Mutations in a Helical Minibinder Against a PaaI Family Thioesterase

Target, a PaaI family thioesterase from Clostridiaceae (possibly one domain of it): MKYEELKHIVENGILGDFSANCVQVMKPKFIEYIEDESLTCAYPILQEYLNPRNTMQGGFMAAAFDNTLGVLVHLATGKVEFTSLDLSVQYHRPIFEKDELTVIAKVQHKGRRIVHVLGEGYNKENKLIATASSKIMILEKEKFLKNK
Starting binder, a 76-residue helical minibinder: DEMENKARLGQFFVESIVRRILKDYEDNPEVVKKVKSYADRFSSEMERYAKEKDSRKMRRALRKFLEQLLDALENA

The two are predicted to dock like this:
Amino acid sequence: MKYEELKHIVENGILGDFSANCVQVMKPKFIEYIEDESLTCAYPILQEYLNPRNTMQGGFMAAAFDNTLGVLVHLATGKVEFTSLDLSVQYHRPIFEKDELTVIAKVQHKGRRIVHVLGEGYNKENKLIATASSKIMILEKEKFLKNK
Amino acid sequence: DEMENKARLGQFFVESIVRRILKDYEDNPEVVKKVKSYADRFSSEMERYAKEKDSRKMRRALRKFLEQLLDALENA
């Protein structure tokens, strides 16, 4: 990382994006980051996520994946200006209150503008709950920061 | 604790930045020494402020650290 790249990170207020409200409300535990490879996060199954059958609603599982994949892209690229082009989630098993969703996010391919990321979610018994994939596009600094 | 988790994420990010800097400046012992020293200090401060549940000090510590890194690289 050279001076100009670090200067860009400092000028873009990196901590603001790390503390995004949508990430914080899910109360993730950041377990492990392997450089340019993977991020592991654990999510408590909050009562707010539960459907009438007391299982985590698929939309909240998708949010957990999207948040973990985004933080992974942030860590792996050092970029804060990016957007998801898609998010695909496959649901395999229900997960219940008092359990924990462990999301393992991996970089499949890191291009200059496009990062392809994959996710797998497990319960406390290490059973596969859901899988996900996403393409995330890194945005140009000038277009994002034009009002600076 | 929520603050301890924020500190852990901040440490992941700092370690990534530091590793990338050390790779590009491996032939400059003065930069390497400064960067490692700043990273160690930041990790200690972040852990302390997370236990105090002081998110304002945690943000300030990260910004100070990043500016210290900038100064070290600019003068290299």

The site on the target combined three kinds of surface. Helical residues Tyr3 to Val10 and Val71 to Thr77 supplied much of the greasy area, the strand residues Lys29 to Tyr33 ran alongside with Leu39 and Lys110, and loops contributed Met1, Lys2, Ile14 to Phe18, Glu35 and Gly78. The starting binder met this surface mainly with helix 1. Its Leu9, Phe12 and Phe13 faced the apolar patches, while Arg8, Ser16, Arg19, Arg20 and Asp24 made polar contacts. Helix 3 added Leu62, Leu70, Leu73 and Glu74, which lay near the target's first helix and the loop at Leu15.

Every structure and every outcome below is a computer model's opinion of the interface; nothing was measured at the bench. Each mutant was compared with the template, the best design so far, and replaced it only if it was predicted to bind better.

The first mutant carried two helix 1 mutations, Arg8→Gln and Leu9→Glu, and the binder with both was predicted to bind the target much less avidly than the template. Leu9 had sat against the target's Phe18, Phe30, Val71 and Leu75; Glu9 kept only the two phenylalanines and gained a hydrogen bond to Ser19. Gln8 kept one of Arg8's two hydrogen-bonding partners, the backbone of Phe30, and lost that of Ile31. A likely reason is that a negative charge suited this apolar pocket poorly, though the two mutations were not separated.

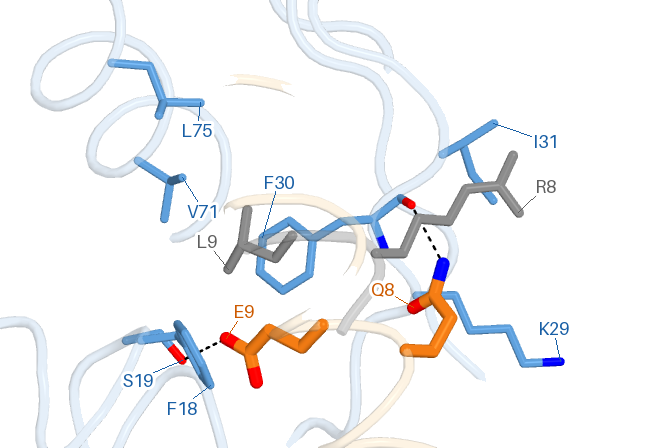
Close-up of Leu9→Glu and Arg8→Gln, with the old side chains in gray, the new ones in orange, and target residues including Phe18, Phe30, Val71 and Leu75 in blue. Throughout, dashed lines are the polar contacts of just the one model drawn; the text goes by what most predictions agree on, which may be fewer bonds.

Another mutant combined Phe13→Leu with Asp24→Pro, both in helix 1. Following these mutations, the target was expected to be bound much worse than by the template. Phe13 had reached the target's Ile9, Ile14, Phe18, His74, Leu75 and Gly78, and Asp24 had hydrogen-bonded to the backbone of Met1 and touched Lys2. Neither new side chain was placed reliably in the model, so the contacts could not explain the result. Proline is a poor fit inside a helix, which may have contributed.

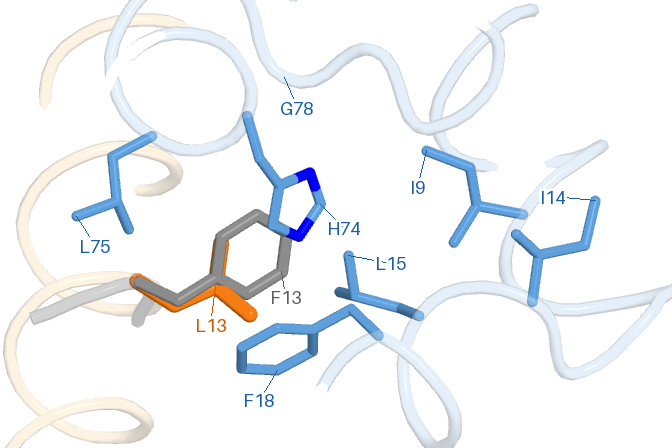
Close-up of Phe13→Leu beside the target's Ile9, Ile14, Phe18, His74 and Leu75.

Lys6→Glu and Leu9→Arg were then tried together, and the interaction between the target and this variant was predicted to suffer badly. Lys6 had made only marginal contact with the target's Gln24, and Glu6 made no lasting contact at all. Arg9 still lay against Phe18 and Phe30, and reached Ser19, but lost Val71 and Leu75. The probable cause was a charged group in an apolar pocket, although the change at position 6 could not be excluded.

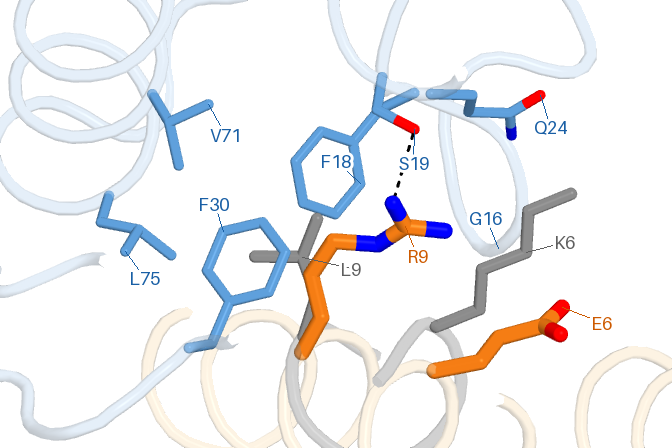
Close-up of Leu9→Arg and Lys6→Glu near the target's Phe18, Gln24, Phe30, Val71 and Leu75.

On helix 3 came Leu73→Tyr. Put simply, the model expected it to make this binder stick to the target less tightly. Leu73 had rested against the target's Tyr3 and Leu6. Tyr73 kept both and added a hydrogen bond to the backbone of Met1, yet elsewhere Leu9 lost Val71 and Tyr25 lost Lys2. Perhaps the bulkier ring disturbed its surroundings, but the local contacts alone did not account for the drop.

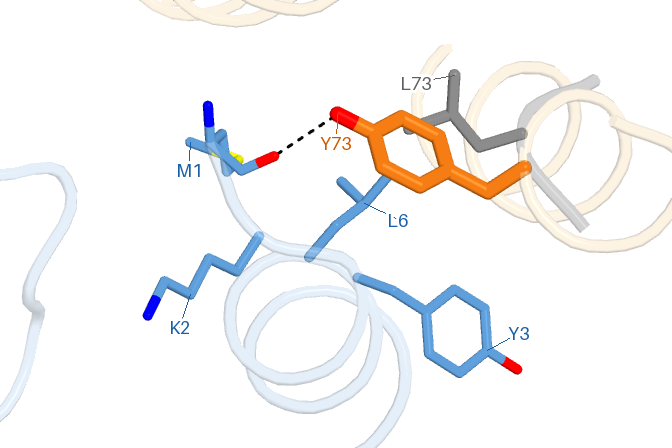
Close-up of Leu73→Tyr with the target's Met1, Lys2, Tyr3 and Leu6.

The following mutant paired Arg20→Gly in helix 1 with Glu74→Tyr in helix 3, and the binder with both was predicted to bind the target less avidly than the template. Arg20 had formed salt bridges with the target's Glu35 and Asp36 and hydrogen bonds to the backbone of Leu75, Ala76 and Thr77. Gly20 kept only the backbone-to-backbone hydrogen bond with Met1. Tyr74 still touched Tyr3, as Glu74 had. The missing side chain at position 20 probably mattered, though the pair was never split.

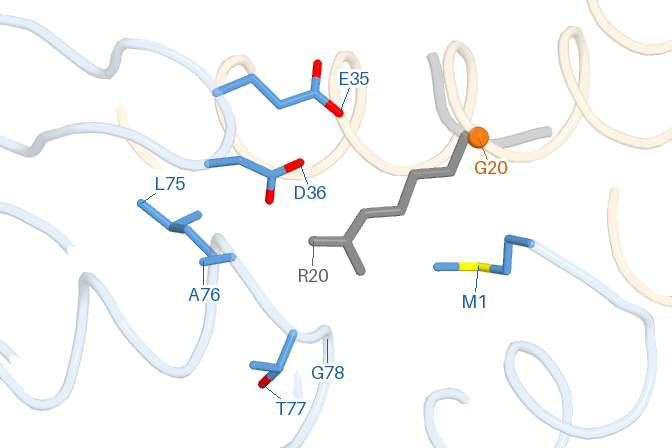
Close-up of Arg20→Gly around the target's Met1, Glu35, Asp36, Leu75, Ala76 and Thr77.

Position 9 was revisited with Leu9→Tyr. Following this mutation, the target was predicted to be bound about as well as by the template, which therefore stayed as it was. Tyr9 held on to Phe18, Phe30 and Val71, gave up Leu75, and gained Gly16 and a hydrogen bond to His74. One reading is that a large aromatic side chain could replace the leucine because it still offered plenty of apolar surface.

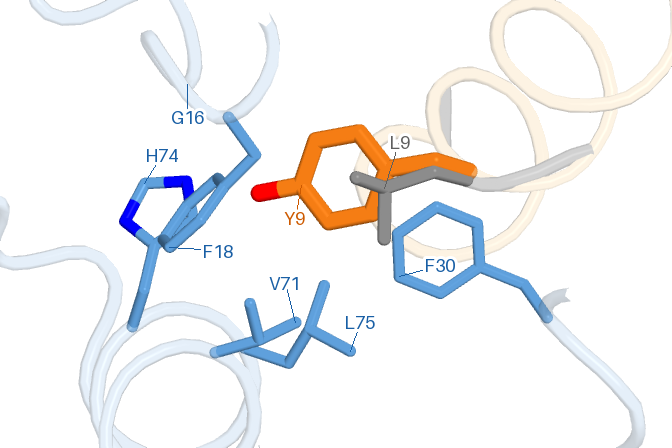
Close-up of Leu9→Tyr among the target's Gly16, Phe18, Phe30, Val71, His74 and Leu75.

One turn further along helix 1 was Phe12→Tyr, and the interaction between the target and this variant was predicted to suffer. Phe12 had covered Phe30, Glu32, Tyr33, Leu39 and Leu75, but Tyr12 kept only Tyr33 and Leu75. Ser16 of the binder also lost its hydrogen bond to Glu35. The added hydroxyl probably sat poorly in a mostly apolar pocket.

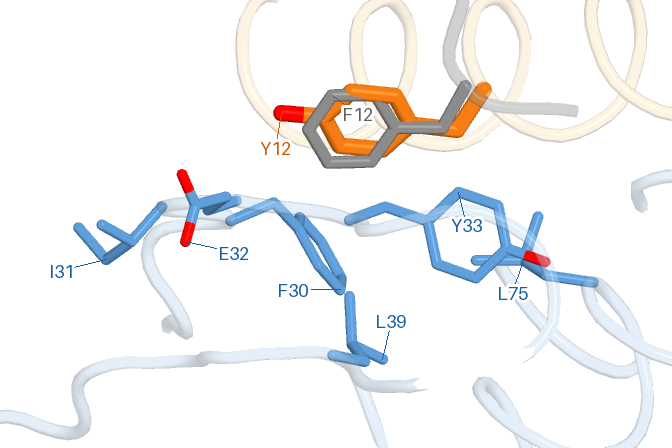
Close-up of Phe12→Tyr near the target's Phe30, Glu32, Tyr33, Leu39 and Leu75.

With Leu9→Thr, a smaller and more polar side chain took the leucine's place. Put simply, it was expected to make this binder stick to the target less tightly. Thr9 still met Phe18 and Phe30 but no longer reached Val71 or Leu75. The binder's Lys6 and Leu62 gained contact with Phe18, while Ser16 and Arg20 lost their polar links to Glu35. Less apolar surface at position 9 was the likely cost.

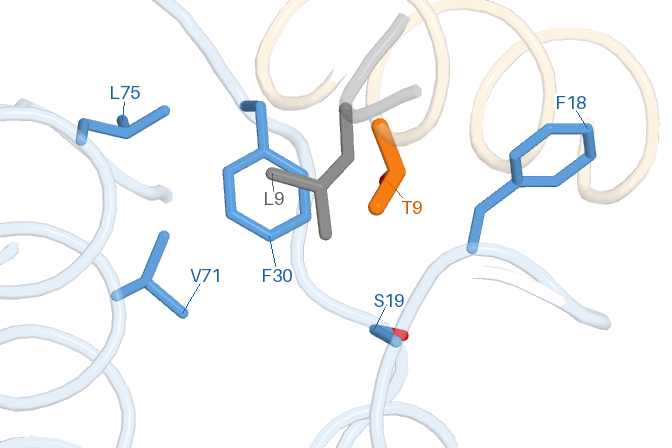
Close-up of Leu9→Thr with the target's Phe18, Ser19, Phe30, Val71 and Leu75.

Phe12→Arg put a positive charge where a phenyl ring had been, and the binder with this mutation was predicted to bind the target much less avidly than the template. The model did not settle on a reliable position for Arg12, so no new contacts could be compared. The setting it entered, lined by Phe30, Tyr33, Leu39 and Leu75, was largely apolar, and a charge there was probably costly.

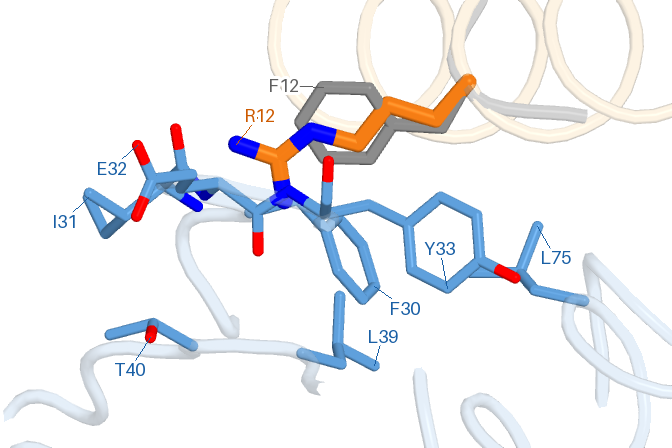
Close-up of Phe12→Arg, laid onto the earlier design's pose, with the target's Phe30, Glu32, Tyr33, Leu39 and Leu75.

Glu74→Val changed the helix 3 residue beside the target's Tyr3. Following this mutation, the target was predicted to be bound about as well as by the template. Val74 touched Tyr3 just as Glu74 had, while Phe13 lost Ile9 and Leu73 lost Leu6. The charge of Glu74 apparently did little, since no partner for it appeared in the template.

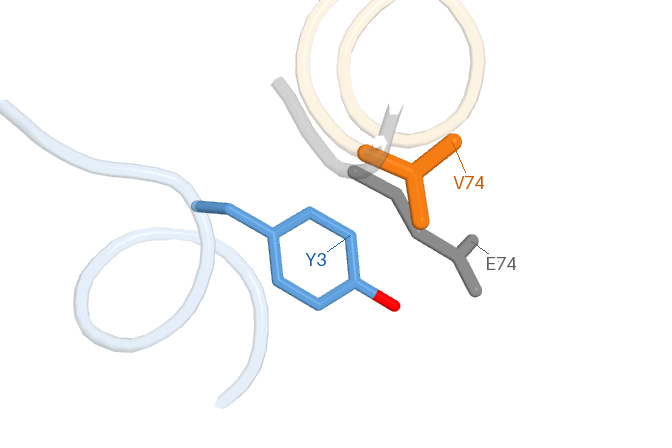
Close-up of Glu74→Val beside the target's Tyr3.

Phe13→Ser replaced a large ring with a small polar group, and the interaction between the target and this variant was predicted to suffer badly. Ser13 had no reliably modelled position, so its contacts could not be read. Serine is probably too small to fill the space that Phe13 had occupied among Ile9, Ile14, Phe18, His74 and Leu75.

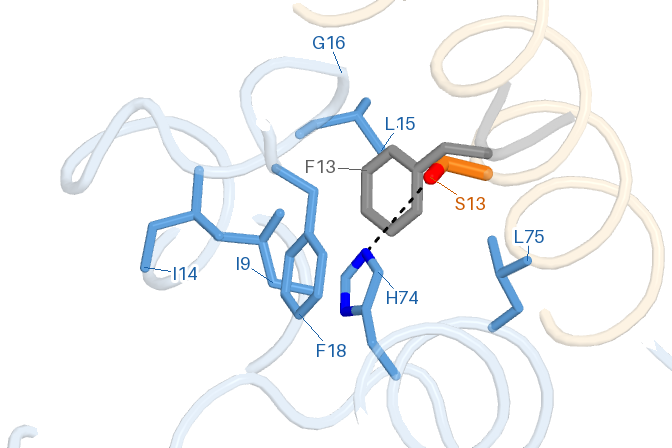
Close-up of Phe13→Ser among the target's Ile9, Ile14, Phe18, His74 and Leu75.

Phe13→Ile was tested together with Leu73→Asn on helix 3. Put simply, the pair was expected to make this binder stick to the target much less tightly. Ile13 touched only Leu15 and Leu75, far fewer residues than Phe13 had, and Asn73 kept Tyr3 but lost Leu6. New contacts elsewhere, including a salt bridge from Arg59 to the target's Asp17, did not offset this. Lost apolar contact was a plausible cause, but the share of each mutation was unknown.

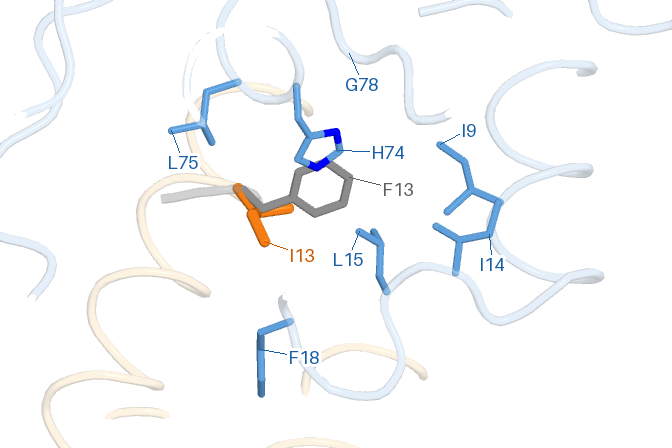
Close-up of Phe13→Ile with the target's Ile9, Ile14, Leu15, Phe18, His74 and Leu75.

Near the far end of helix 1 came Tyr25→Leu, and the binder with this mutation was predicted to bind the target less avidly than the template. Tyr25 had lain against the target's Lys2, whereas Leu25 made no lasting contact. Leu9 also lost Val71, and Phe13 lost Ile9. Leucine, smaller and without an aromatic ring, perhaps had too little to offer the lysine.

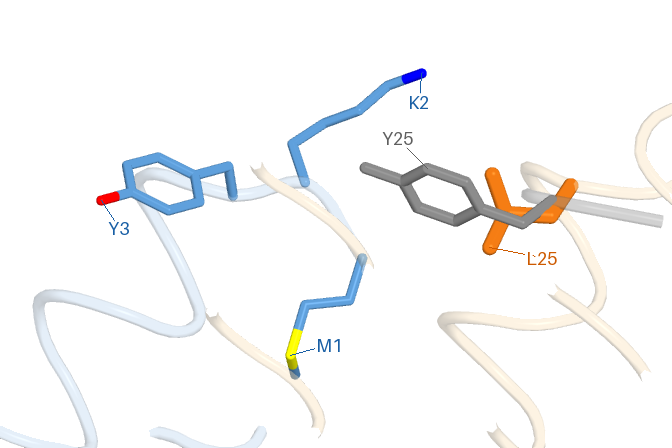
Close-up of Tyr25→Leu near the target's Met1, Lys2 and Tyr3.

Lys6→Asn altered a residue at the edge of the interface. Following this mutation, the target was predicted to be bound about as well as by the template. Asn6 gained a hydrogen bond to Gln24, which Lys6 had only grazed, while Leu70 lost Val10. A single polar contact at the rim apparently added little.

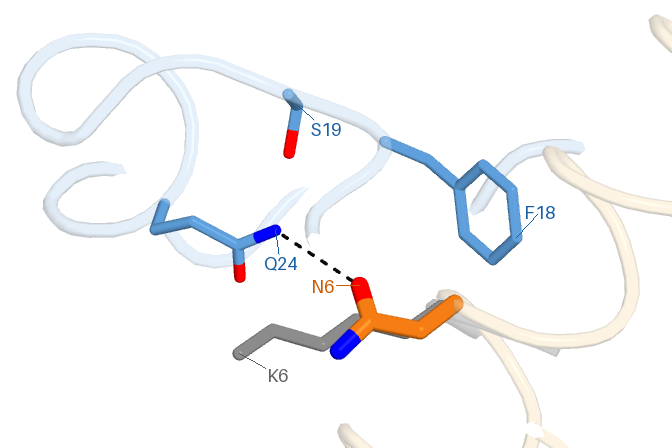
Close-up of Lys6→Asn with the target's Phe18, Ser19 and Gln24.

The same position then received Lys6→Pro, and the interaction between the target and this variant was predicted to be essentially unaffected. Pro6 made no steady contact with the target. Elsewhere, Arg63 gained Leu15 and Phe12 lost Leu75. Since Lys6 had contributed so little, there was probably little to lose.

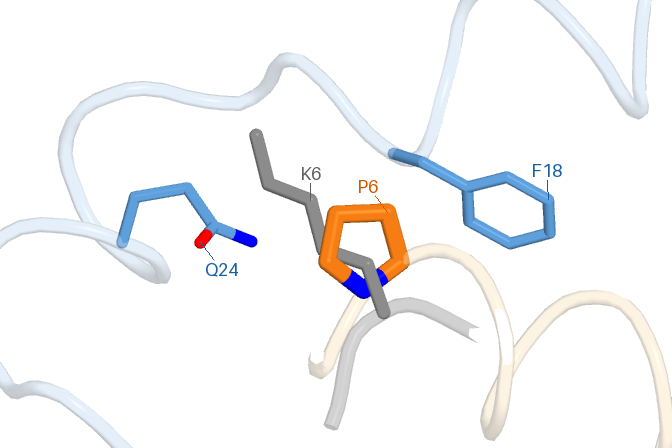
Close-up of Lys6→Pro near the target's Phe18 and Gln24.

Phe13→Gln exchanged the aromatic ring for a longer polar side chain. Put simply, it was predicted to make this binder stick to the target more tightly, and Gln13 was carried forward in the new template. Gln13 touched Leu15 and Leu75 and hydrogen-bonded to His74, but gave up Ile9, Ile14, Phe18 and Gly78. That hydrogen bond may have helped, though the shorter contact list did not fully explain the gain.

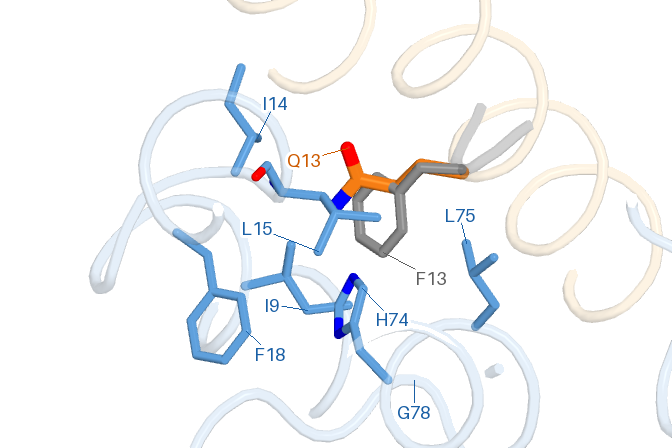
Close-up of Phe13→Gln among the target's Ile9, Ile14, Leu15, Phe18, His74 and Leu75.

Arg20→His was made on the Gln13 template, and the binder with this mutation was predicted to bind the target more avidly than that template. His20 joined Gln13 in the new one. Arg20's salt bridges with Glu35 and Asp36 disappeared, but His20 kept the backbone-to-backbone hydrogen bond with Met1 and its side chain's hydrogen bond to the backbone of Ala76, and it met Thr77 and Gly78. Arg20 had also stood close to the target's Lys110, so relief from like charges may have contributed.

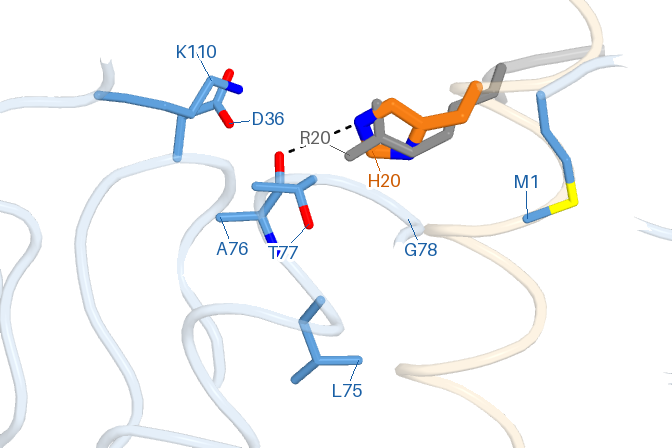
Close-up of Arg20→His around the target's Met1, Asp36, Ala76, Thr77, Gly78 and Lys110.

Leu9→Ile and Leu69→Ser were combined next, the second on helix 3. Following these mutations, the target was predicted to be bound better than by the template, and both were kept alongside Gln13 and His20. Ile9 stayed against Phe30 but lost Phe18, and Ser69, like Leu69, only skirted Leu6. Tyr25 lost Lys2, and Lys23 came near the like-charged Lys110. These contacts did not explain the gain, and neither mutation could be credited alone.

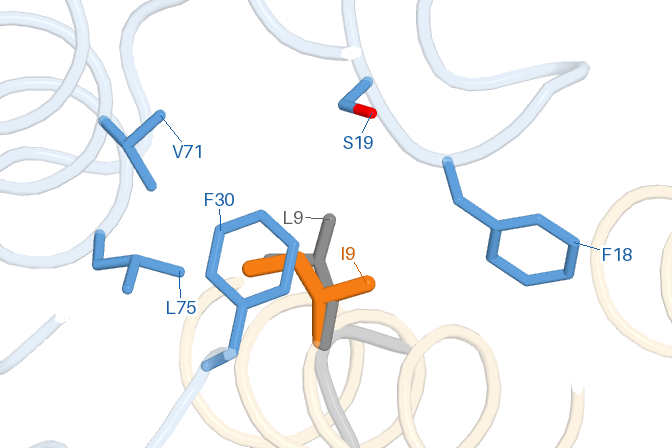
Close-up of Leu9→Ile with the target's Phe18, Phe30, Val71 and Leu75.

Phe12→Tyr returned on this template, now with Leu62→Ile on helix 3, and the interaction between the target and the double mutant was predicted to suffer. Tyr12 kept Glu32, Tyr33 and Leu75 and gained a hydrogen bond to the backbone of Tyr33, but lost Leu39. Ile62 made only slight contact with Leu15 and Gly16, where Leu62 had held Leu15 and Phe18. Lost apolar contact was the likely reason, shared between the two in unknown proportion.

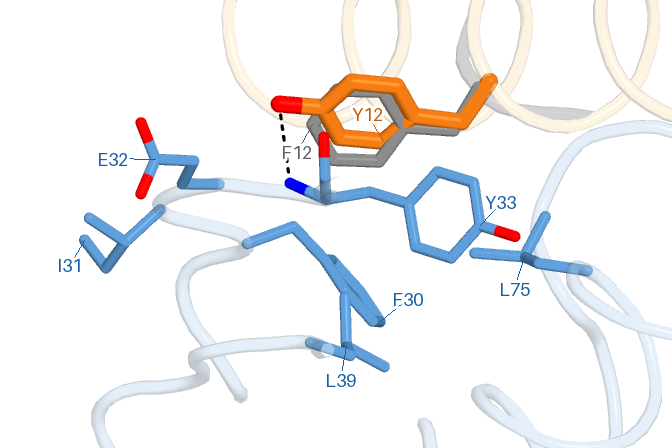
Close-up of Phe12→Tyr near the target's Phe30, Glu32, Tyr33, Leu39 and Leu75.

The template left standing, and so the best design overall, carried Leu9→Ile, Phe13→Gln, Arg20→His and Leu69→Ser. It was predicted to bind much better than the starting binder, with a confidently modelled interface.

Final binder: DEMENKARIGQFQVESIVRHILKDYEDNPEVVKKVKSYADRFSSEMERYAKEKDSRKMRRALRKFLEQSLDALENA

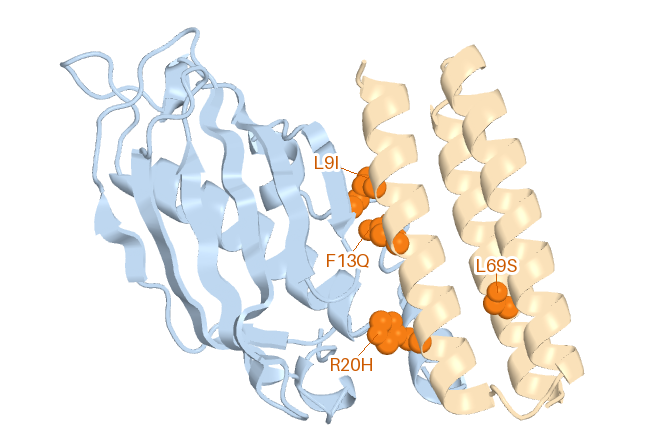
The whole final complex, with the target in pale blue, the binder in pale orange, and the side chains that differ from the start as orange spheres.

For this target, the predictions favored a binder whose first helix carried most of the interface. Position 12 called for phenylalanine, set among Glu32, Tyr33, Leu39 and Leu75. Tyrosine there was predicted to be worse alone and again beside Leu62→Ile, and arginine much worse. Position 9 favored a sizeable apolar side chain facing Phe30. Leucine and tyrosine were rated about equal, threonine worse, and isoleucine was part of a favorable pair. Glutamate and arginine were each part of a much poorer pair, so charge there is best avoided.

Position 13 was less intuitive. Glutamine was preferred to phenylalanine, while serine was much worse, so polarity alone was not enough. Leucine and isoleucine also fared badly, but only alongside other mutations. In the final model, Gln13 hydrogen-bonded to the backbone of Phe18 rather than to His74, so its exact partner should be held loosely.

At position 20 the predictions favored histidine over arginine, using the exposed backbone of Ala76 and Thr77 near the positive Lys110. Glycine, tested only with a second mutation, did worse. Tyr25 was preferred to leucine.

On helix 3, Leu73 was best left alone, since tyrosine was predicted to weaken binding and asparagine appeared in a much weaker pair. Leu62 and Leu70 also supplied apolar contact, to Leu15 and Phe18 and to the target's first helix, though neither was tested by itself. Positions 6 and 74 tolerated change, so they offer room for other design goals. In short, the predictions favored keeping the apolar core of the interface well filled, placing polar groups where the target's backbone can meet them, and keeping charge out of the greasy pockets.